Mutations in a minibinder against ferrous iron transport protein A

The starting design was a 63-residue minibinder whose two helices lay against bacterial ferrous iron transport protein A. All structures and binding outcomes here were computed from modelled interfaces, not measured.

Target sequence: MYSLLANLRPGARGHVAAVDWDRMSLPEGRRLRELGLIEGANVELLHRGSLFLKDPLAVRVGRTTIIIRLAHAAAISIAEGAAA

Starting binder sequence: SEAQEEQFELLVEMLEQLVNGFREAMANAKSEKSKEEHRKQFLKEAKILSKLFKPFFEQVAAQ

Backbone model:
Amino acid sequence: MYSLLANLRPGARGHVAAVDWDRMSLPEGRRLRELGLIEGANVELLHRGSLFLKDPLAVRVGRTTIIIRLAHAAAISIAEGAAA
Amino acid sequence: SEAQEEQFELLVEMLEQLVNGFREAMANAKSEKSKEEHRKQFLKEAKILSKLFKPFFEQVAAQ
Repeated sequence: MYSLLANLRPGARGHVAAVDWDRMSLPEGRRLRELGLIEGANVELLHRGSLFLKDPLAVRVGRTTIIIRLAHAAAISIAEGAAA
Repeated sequence: SEAQEEQFELLVEMLEQLVNGFREAMANAKSEKSKEEHRKQFLKEAKILSKLFKPFFEQVAAQ
């Protein structure tokens, strides 16, 4: 069962199962790939929506921390669980 | 790089959200209890943002 990256709870871990690249422009997709958000990447959600900090999200990808907008996180499917 | 520039812009946007949201909450607060709750929440979220700025700058500096 897959969850959207946009819907993970803080502390949830998994790996990227799929990315709907058609929901973003070519430059946006290129930037996300440069940041490591590709199929198979290990991720951990660090921060999502709170009272004041609502959008964007903070995600650990491998050993790096990145910031991603909610709309793009909704295009990324996560297989939750320990790193594959 | 374009990805790194976008990351910085997003962090600045988060800072703006935090400050503006806190100012609005304090302006609308009707009690000292509510104001204290907003101050506590602001501090909690500011710590989150501070933690995000630190790794970002360390990642850039390591290049």

The binder's first helix began beside a target helix, where binder E2 and E6 formed salt bridges with target R31. It then crossed the target strand bearing I67 and reached the target loop containing L51, F52, L53 and P56. The second helix returned alongside, with binder E45 hydrogen bonded to that loop and binder L52 resting on target A58 and I67. Each design below added binder mutations to the running best and was compared with it.

Design 1. The predicted outcome of H38Y and P55T was a large gain in binding. Both positions lay in the second helix. Binder H38 had only grazed target L51 and F52, whereas the larger tyrosine ring settled against L51. Binder T55, like the proline before it, made little contact with target T65, so any benefit there may have come from removing a residue that disrupts helices. The two effects could not be separated, and both mutations entered the running best.

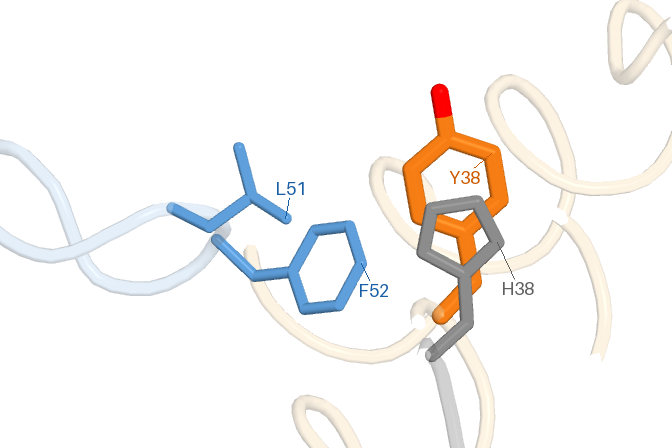
H38Y is shown near target L51 and F52, with the old side chain gray, the new one orange and target residues blue. Only one of the repeated predictions is pictured each time, with dashes for its possible hydrogen bonds; only those that persist from model to model count as bonds in the text.

Design 2. According to the prediction, A3E, L10M and G21A made the binder worse at holding the target. All three lay in the first helix. Binder A3 had fitted against target R31, E34 and L35, but glutamate touched only E34, placing two negative charges together. That repulsion may have outweighed the added contacts of binder M10 with target P56 and binder A21 with target F52. The mutations were discarded.

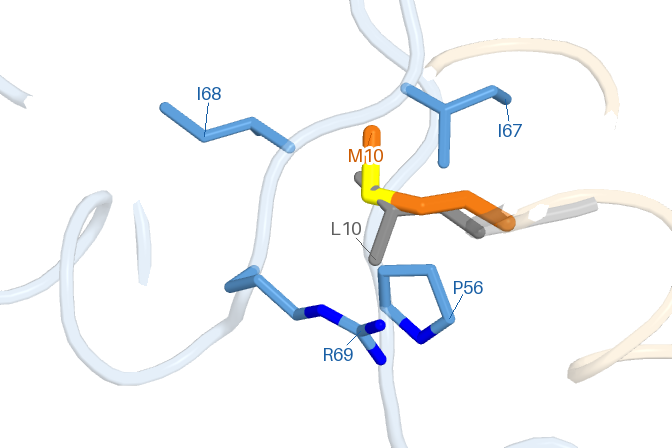
L10M is shown with target P56, I67, I68 and R69.

Design 3. From what the model said, S1Y and M14F likely diminished binding greatly. At the binder's N-terminus, tyrosine lost the hydrogen bond from serine to target E34 and found no stable partner. Binder F14 kept methionine's contacts with target P56 and I67 but exchanged nonpolar L53 for charged D55, possibly a poor setting for a rigid aromatic ring. Neither mutation was kept.

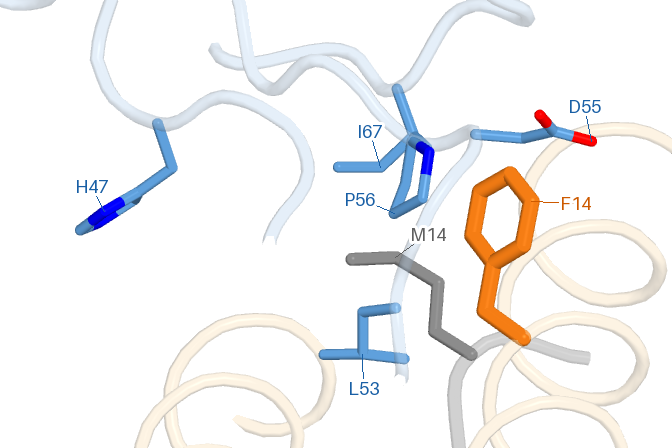
M14F is shown with target L53, D55, P56 and I67.

Design 4. Following A3G, E6P and Q17L, the binder was expected to bind less tightly. Glycine gave up the packing of binder A3, and proline at position 6 still touched target R31 but could not form a salt bridge. Binder L17 lay against target D55 in place of glutamine's hydrogen bond to the target K54 backbone. Glycine and proline may also have destabilized the first helix. The running best was unchanged.

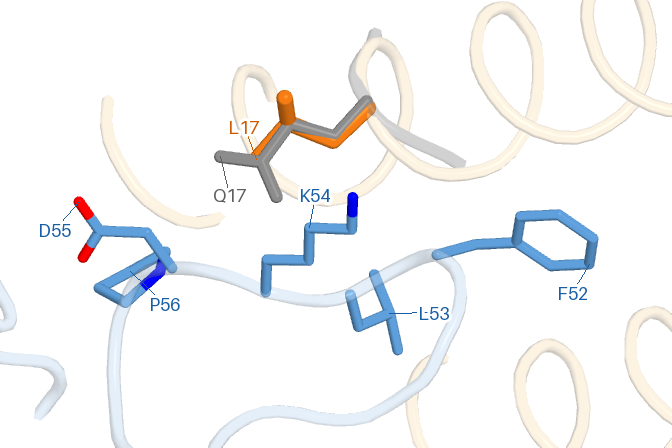
Q17L is shown with the target loop from F52 to P56.

Design 5. L10F, L11I and Q17S appeared to impair binding in the model. Binder F10 added target P56 to leucine's contacts with I67 and R69, and binder I11 stayed on target I67. The shorter serine moved the hydrogen bond at position 17 from the backbone of target K54 to that of F52. These modest rearrangements offered no clear explanation, and the design was set aside.

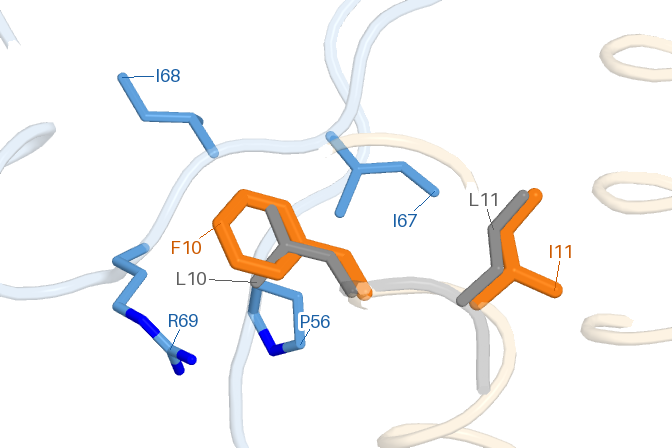
L10F and L11I are shown with target P56, I67, I68 and R69.

Design 6. After E13Q and L52M, the predicted affinity was lower. Neutral glutamine reduced the salt bridge between binder E13 and target R69 to a hydrogen bond. In the second helix, methionine turned toward target H47, leaving the nonpolar patch of A58 and I67 that leucine had covered. Either change could have contributed, and neither was retained.

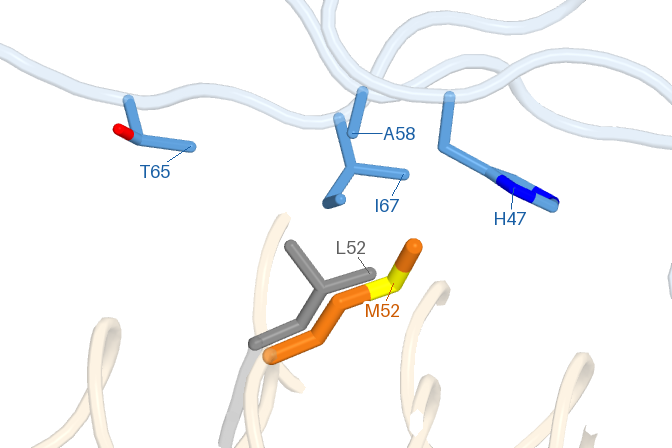
L52M is shown with target H47, A58, T65 and I67.

Design 7. The computed outcome of Q7F and L52P was a large loss of binding. The complex could not be modelled with confidence, so the new contacts were unknown. Binder Q7 had lain against target L35, I66 and I67 and hydrogen bonded to the I67 backbone, a bond that phenylalanine's side chain cannot make. Proline may also have distorted the second helix where it met target A58 and I67. Both were dropped.

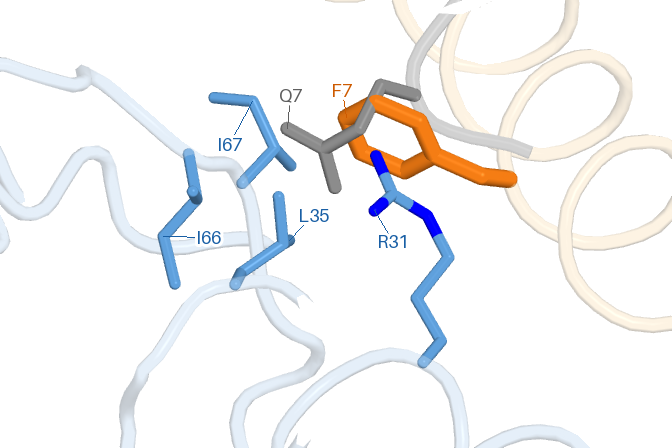
Q7F is shown with target R31, L35, I66 and I67.

Design 8. E13M, L18M and Q59K were predicted to make the binder worse at holding the target. Binder M13 lay on target P56 and R69 but had no charge to pair with the arginine. Binder K59 still touched target T64 but lost glutamine's hydrogen bond to the T65 backbone. Binder M18 reached target L53 as well as F52, apparently too little to offset the lost polar interactions. The set was rejected.

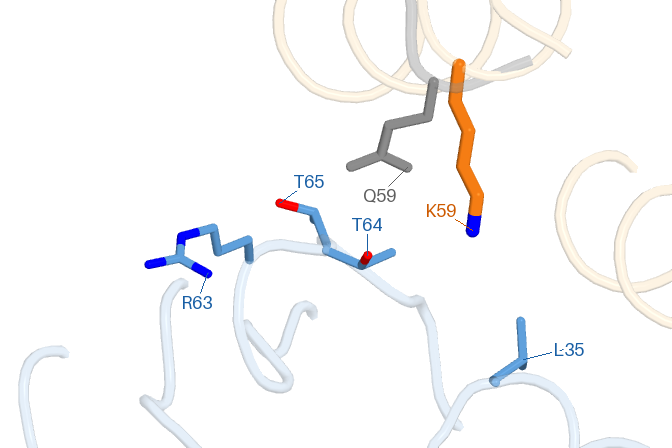
Q59K is shown with target R63, T64 and T65.

Design 9. By the model's account, E6D, M14T and L18M likely enhanced binding. The shorter aspartate preserved the salt bridge to target R31, which binder E2 now also engaged. Binder T14 kept only the contact with target P56, while binder M18 extended from target F52 to L53, which M14 had vacated. This exchange may have fitted the loop better, although binder Q17 lost its hydrogen bond to target K54. All three mutations joined the running best.

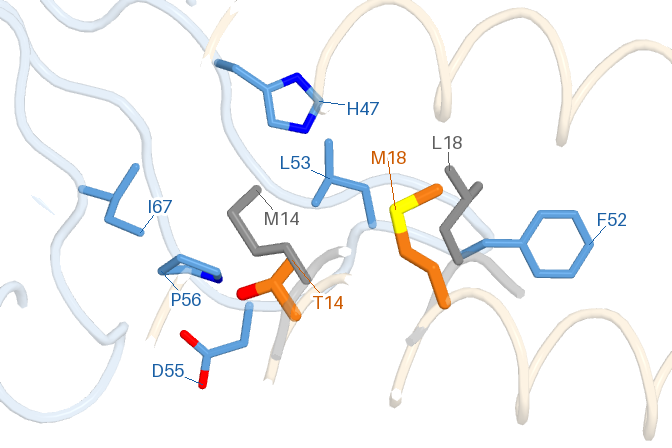
M14T and L18M are shown with target F52, L53, D55, P56 and I67.

Design 10. Following S1Y, Q41M and L52M, the binder was predicted to bind far less tightly. Binder Y1 again had no lasting contact, though serine had by now only brushed target E34. Binder M41 stayed on target L51 and F52, and binder M52 spread from target A58 to P56, L57 and I67. Despite this broader packing, binder E2 lost its salt bridge to target R31 and binder A3 left target E34, suggesting a poorer fit at the N-terminus. Nothing was carried forward.

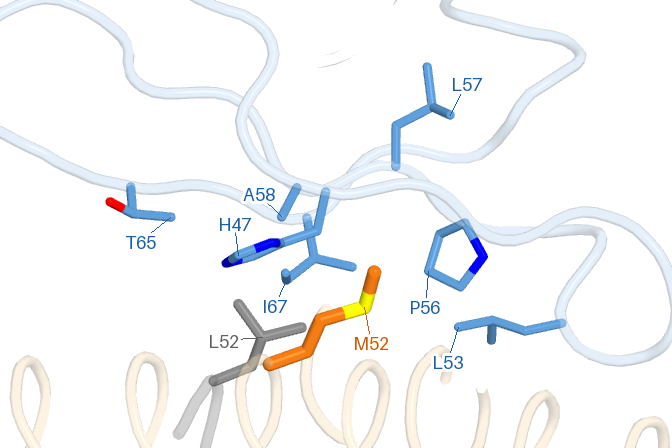
L52M is shown with target P56, L57, A58 and I67.

Design 11. E13M, F22L and L52P appeared to impair modelled binding. Binder M13 gave up the salt bridge and scarcely reached target R69, while binder L22 remained on target F52. Proline shifted position 52 from target A58 to T65, I66 and I67. Further along, binder T55 and Q59 lost their packing and hydrogen bond, respectively, with target T65, consistent with a disturbed second helix. The running best stood.

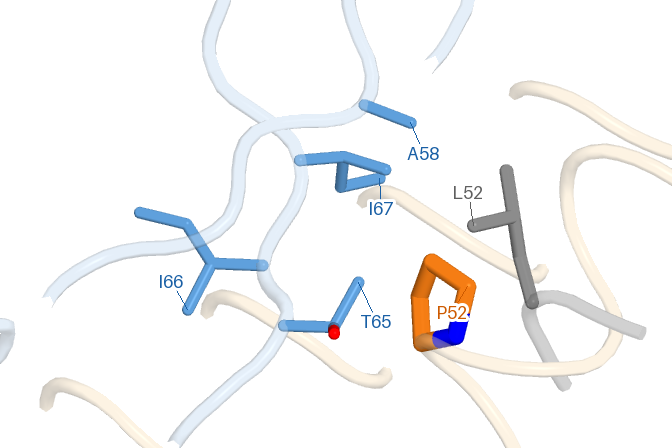
L52P is shown with target A58, T65, I66 and I67.

Design 12. After L10A and Q41E, the computed affinity was much lower. Binder L10 had spanned target P56, I67 and R69, whereas alanine reached only I67 and probably left a gap. Binder E41 kept glutamine's contacts but put a charge beside nonpolar target L51 and F52, where shedding water would be costly. Both mutations were discarded.

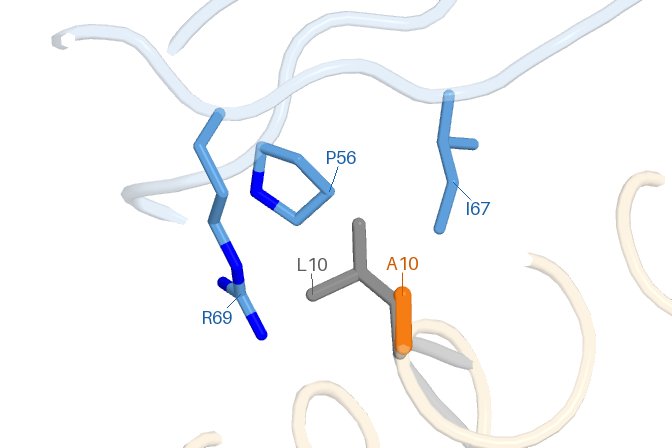
L10A is shown with target P56, I67 and R69.

Design 13. The predicted outcome of A3V and F42K was a loss of binding. Valine kept alanine's contacts with target E34 and L35 but not R31, perhaps because a branched side chain fitted less closely. In the second helix, binder K42 still touched target F52, but a flexible, charged chain had replaced an aromatic partner for that ring. The pair was not adopted.

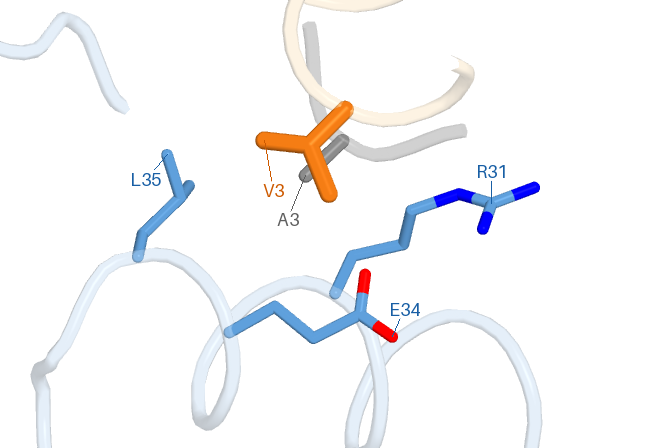
A3V is shown with target R31, E34 and L35.

Design 14. According to the prediction, L10H, T14S and L15F weakened the binder's hold on the target. Binder H10 kept leucine's contacts, reached target I68 and hydrogen bonded to target D55. Binder S14 stayed on target P56, and position 15 had no consistent contact before or after. A polar ring may have suited the P56 and I67 surface less well than leucine, and binder Q7 also lost its packing on I67. None was kept.

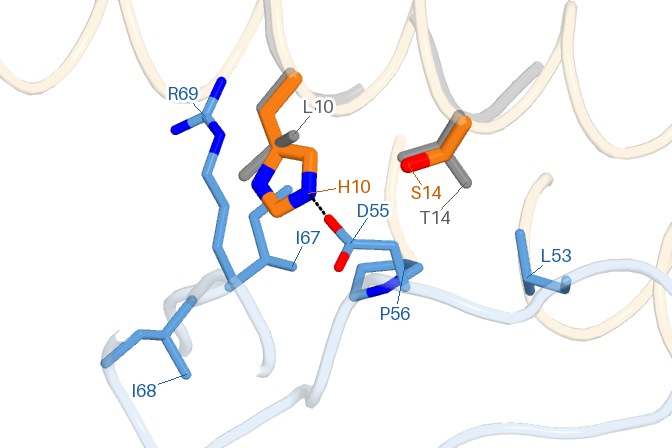
L10H and T14S are shown with target D55, P56, I67, I68 and R69.

Design 15. From what the model said, A3I, A25H and E45H likely diminished binding sharply. Binder E45 had hydrogen bonded to target S50 and the backbone of L51, F52 and L53. Histidine merely rested on S50 and L51, and the loss of this network was a plausible cause. Binder I3 also gave up alanine's packing and only skimmed target E34, while binder H25 remained on target F52. The design was rejected.

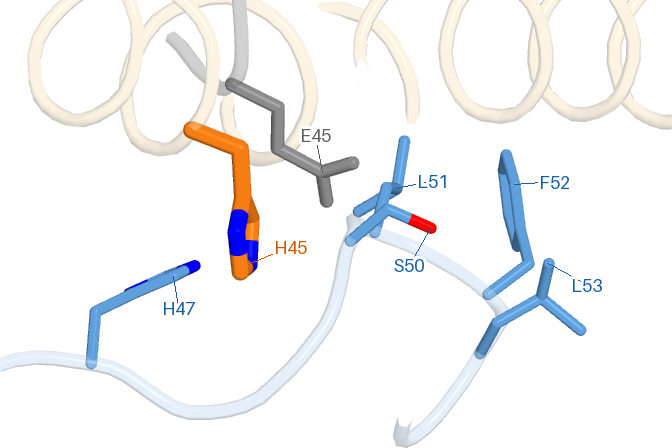
E45H is shown with target S50, L51, F52 and L53.

Design 16. Following F22R and L52M, the binder was expected to bind less tightly. Binder F22 had lain against target F52, which arginine hardly touched. Methionine at position 52 kept target A58 and added I67. Reduced nonpolar cover of F52 could explain the result, although L52M had also appeared only in unfavorable designs. The running best was retained.

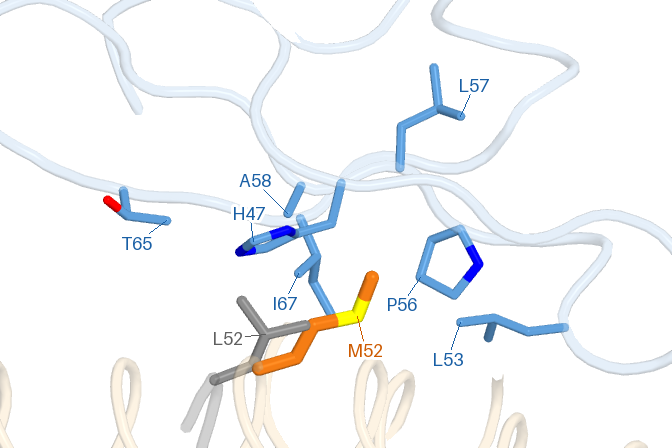
L52M is shown with target A58, I67 and neighboring residues.

Design 17. S1N, L10I and Q41W appeared to impair predicted binding severely. Binder N1 was as loosely associated with target E34 as serine, and binder I10 kept leucine's partners. The bulky W41 touched target L51 but no longer F52, and nearby binder E45 lost its packing on target S50, suggesting crowding at the loop. The salt bridge from binder E2 to target R31 also disappeared. All three were dropped.

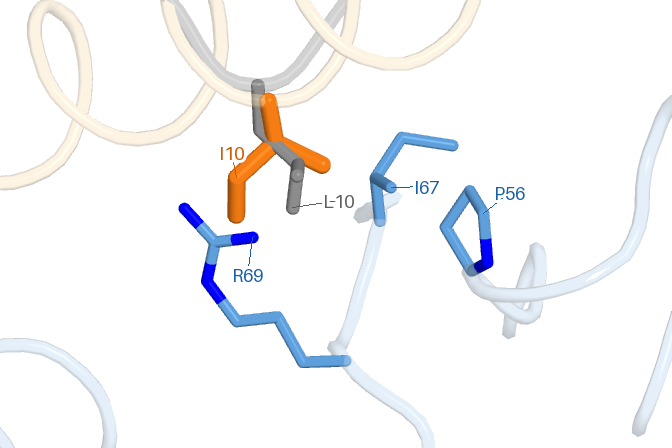
L10I is shown with target P56, I67 and R69.

Design 18. After D6E, L10M and Q59E, the modelled affinity was much lower. Restoring glutamate at position 6 kept its salt bridge to target R31, but binder E2 lost its own. Binder M10 moved from target P56 toward I68, and binder E59 retained the hydrogen bond to the target T65 backbone while adding contact with T64. These shifts did not readily explain so large a change. The mutations were not carried forward.

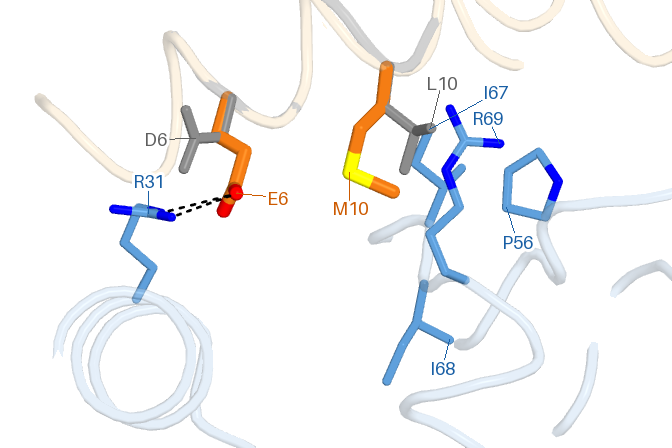
L10M and D6E are shown with target R31, P56, I67 and R69.

Design 19. The predicted outcome of F22V, A25Y and E45D was a gain in binding. The smaller binder V22 still touched target F52, while tyrosine extended position 25 from target F52 to L51. Binder D45 kept the hydrogen bonds to target S50 and the F52 and L53 backbone, exchanged the L51 backbone for that of S50, and added packing on target G49. Together they may have enclosed the loop more snugly, and all three were kept.

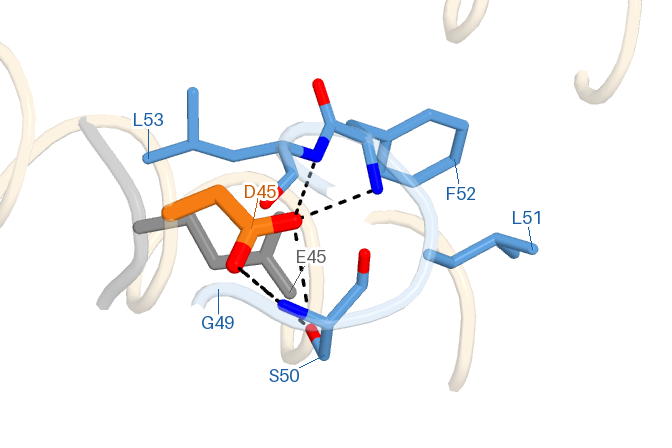
E45D is shown with the target loop from G49 to L53.

Design 19 was the best overall, with a confidently modelled interface and far better predicted binding than the start. It carried E6D, M14T, L18M, F22V, A25Y, H38Y, E45D and P55T.

Final binder sequence: SEAQEDQFELLVETLEQMVNGVREYMANAKSEKSKEEYRKQFLKDAKILSKLFKTFFEQVAAQ

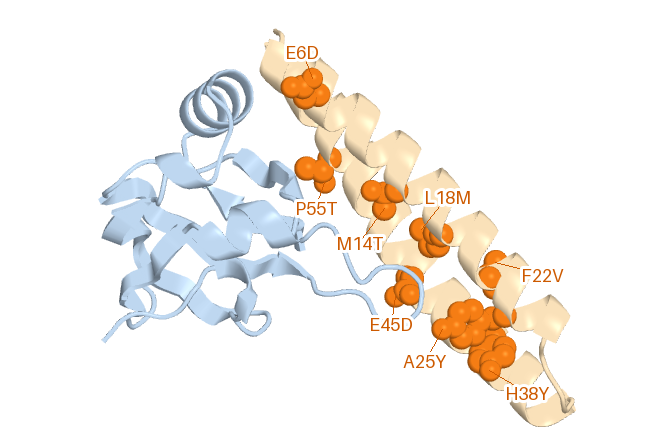
The final complex is shown with the target pale blue, the binder pale orange and side chains that differ from the start as orange spheres.

Because mutations were always combined, preferences at single positions remained inferences. The predictions favored surrounding target L51 and F52 with nonpolar and aromatic side chains, here binder M18, V22, Y25, Y38 and F42. They also favored glutamine at binder position 41 and a carboxylate at 45 to hydrogen bond with that loop. Across target P56, A58 and I67, they favored leucine at binder positions 10, 11 and 52, with a compact threonine at 14. Around these, the preferred design placed acids at binder positions 2, 6 and 13 against target R31 and R69, a small alanine at 3, and glutamines at 7 and 59 bonded to the target strand backbone.

The predictions argued against proline within the helices, an acid facing target E34, charges against the ring of target F52, and removal of the salt bridges or backbone hydrogen bonds. Every design that replaced binder S1, A3, L10, Q41 or L52 fared worse, even when the new side chain touched more of the target.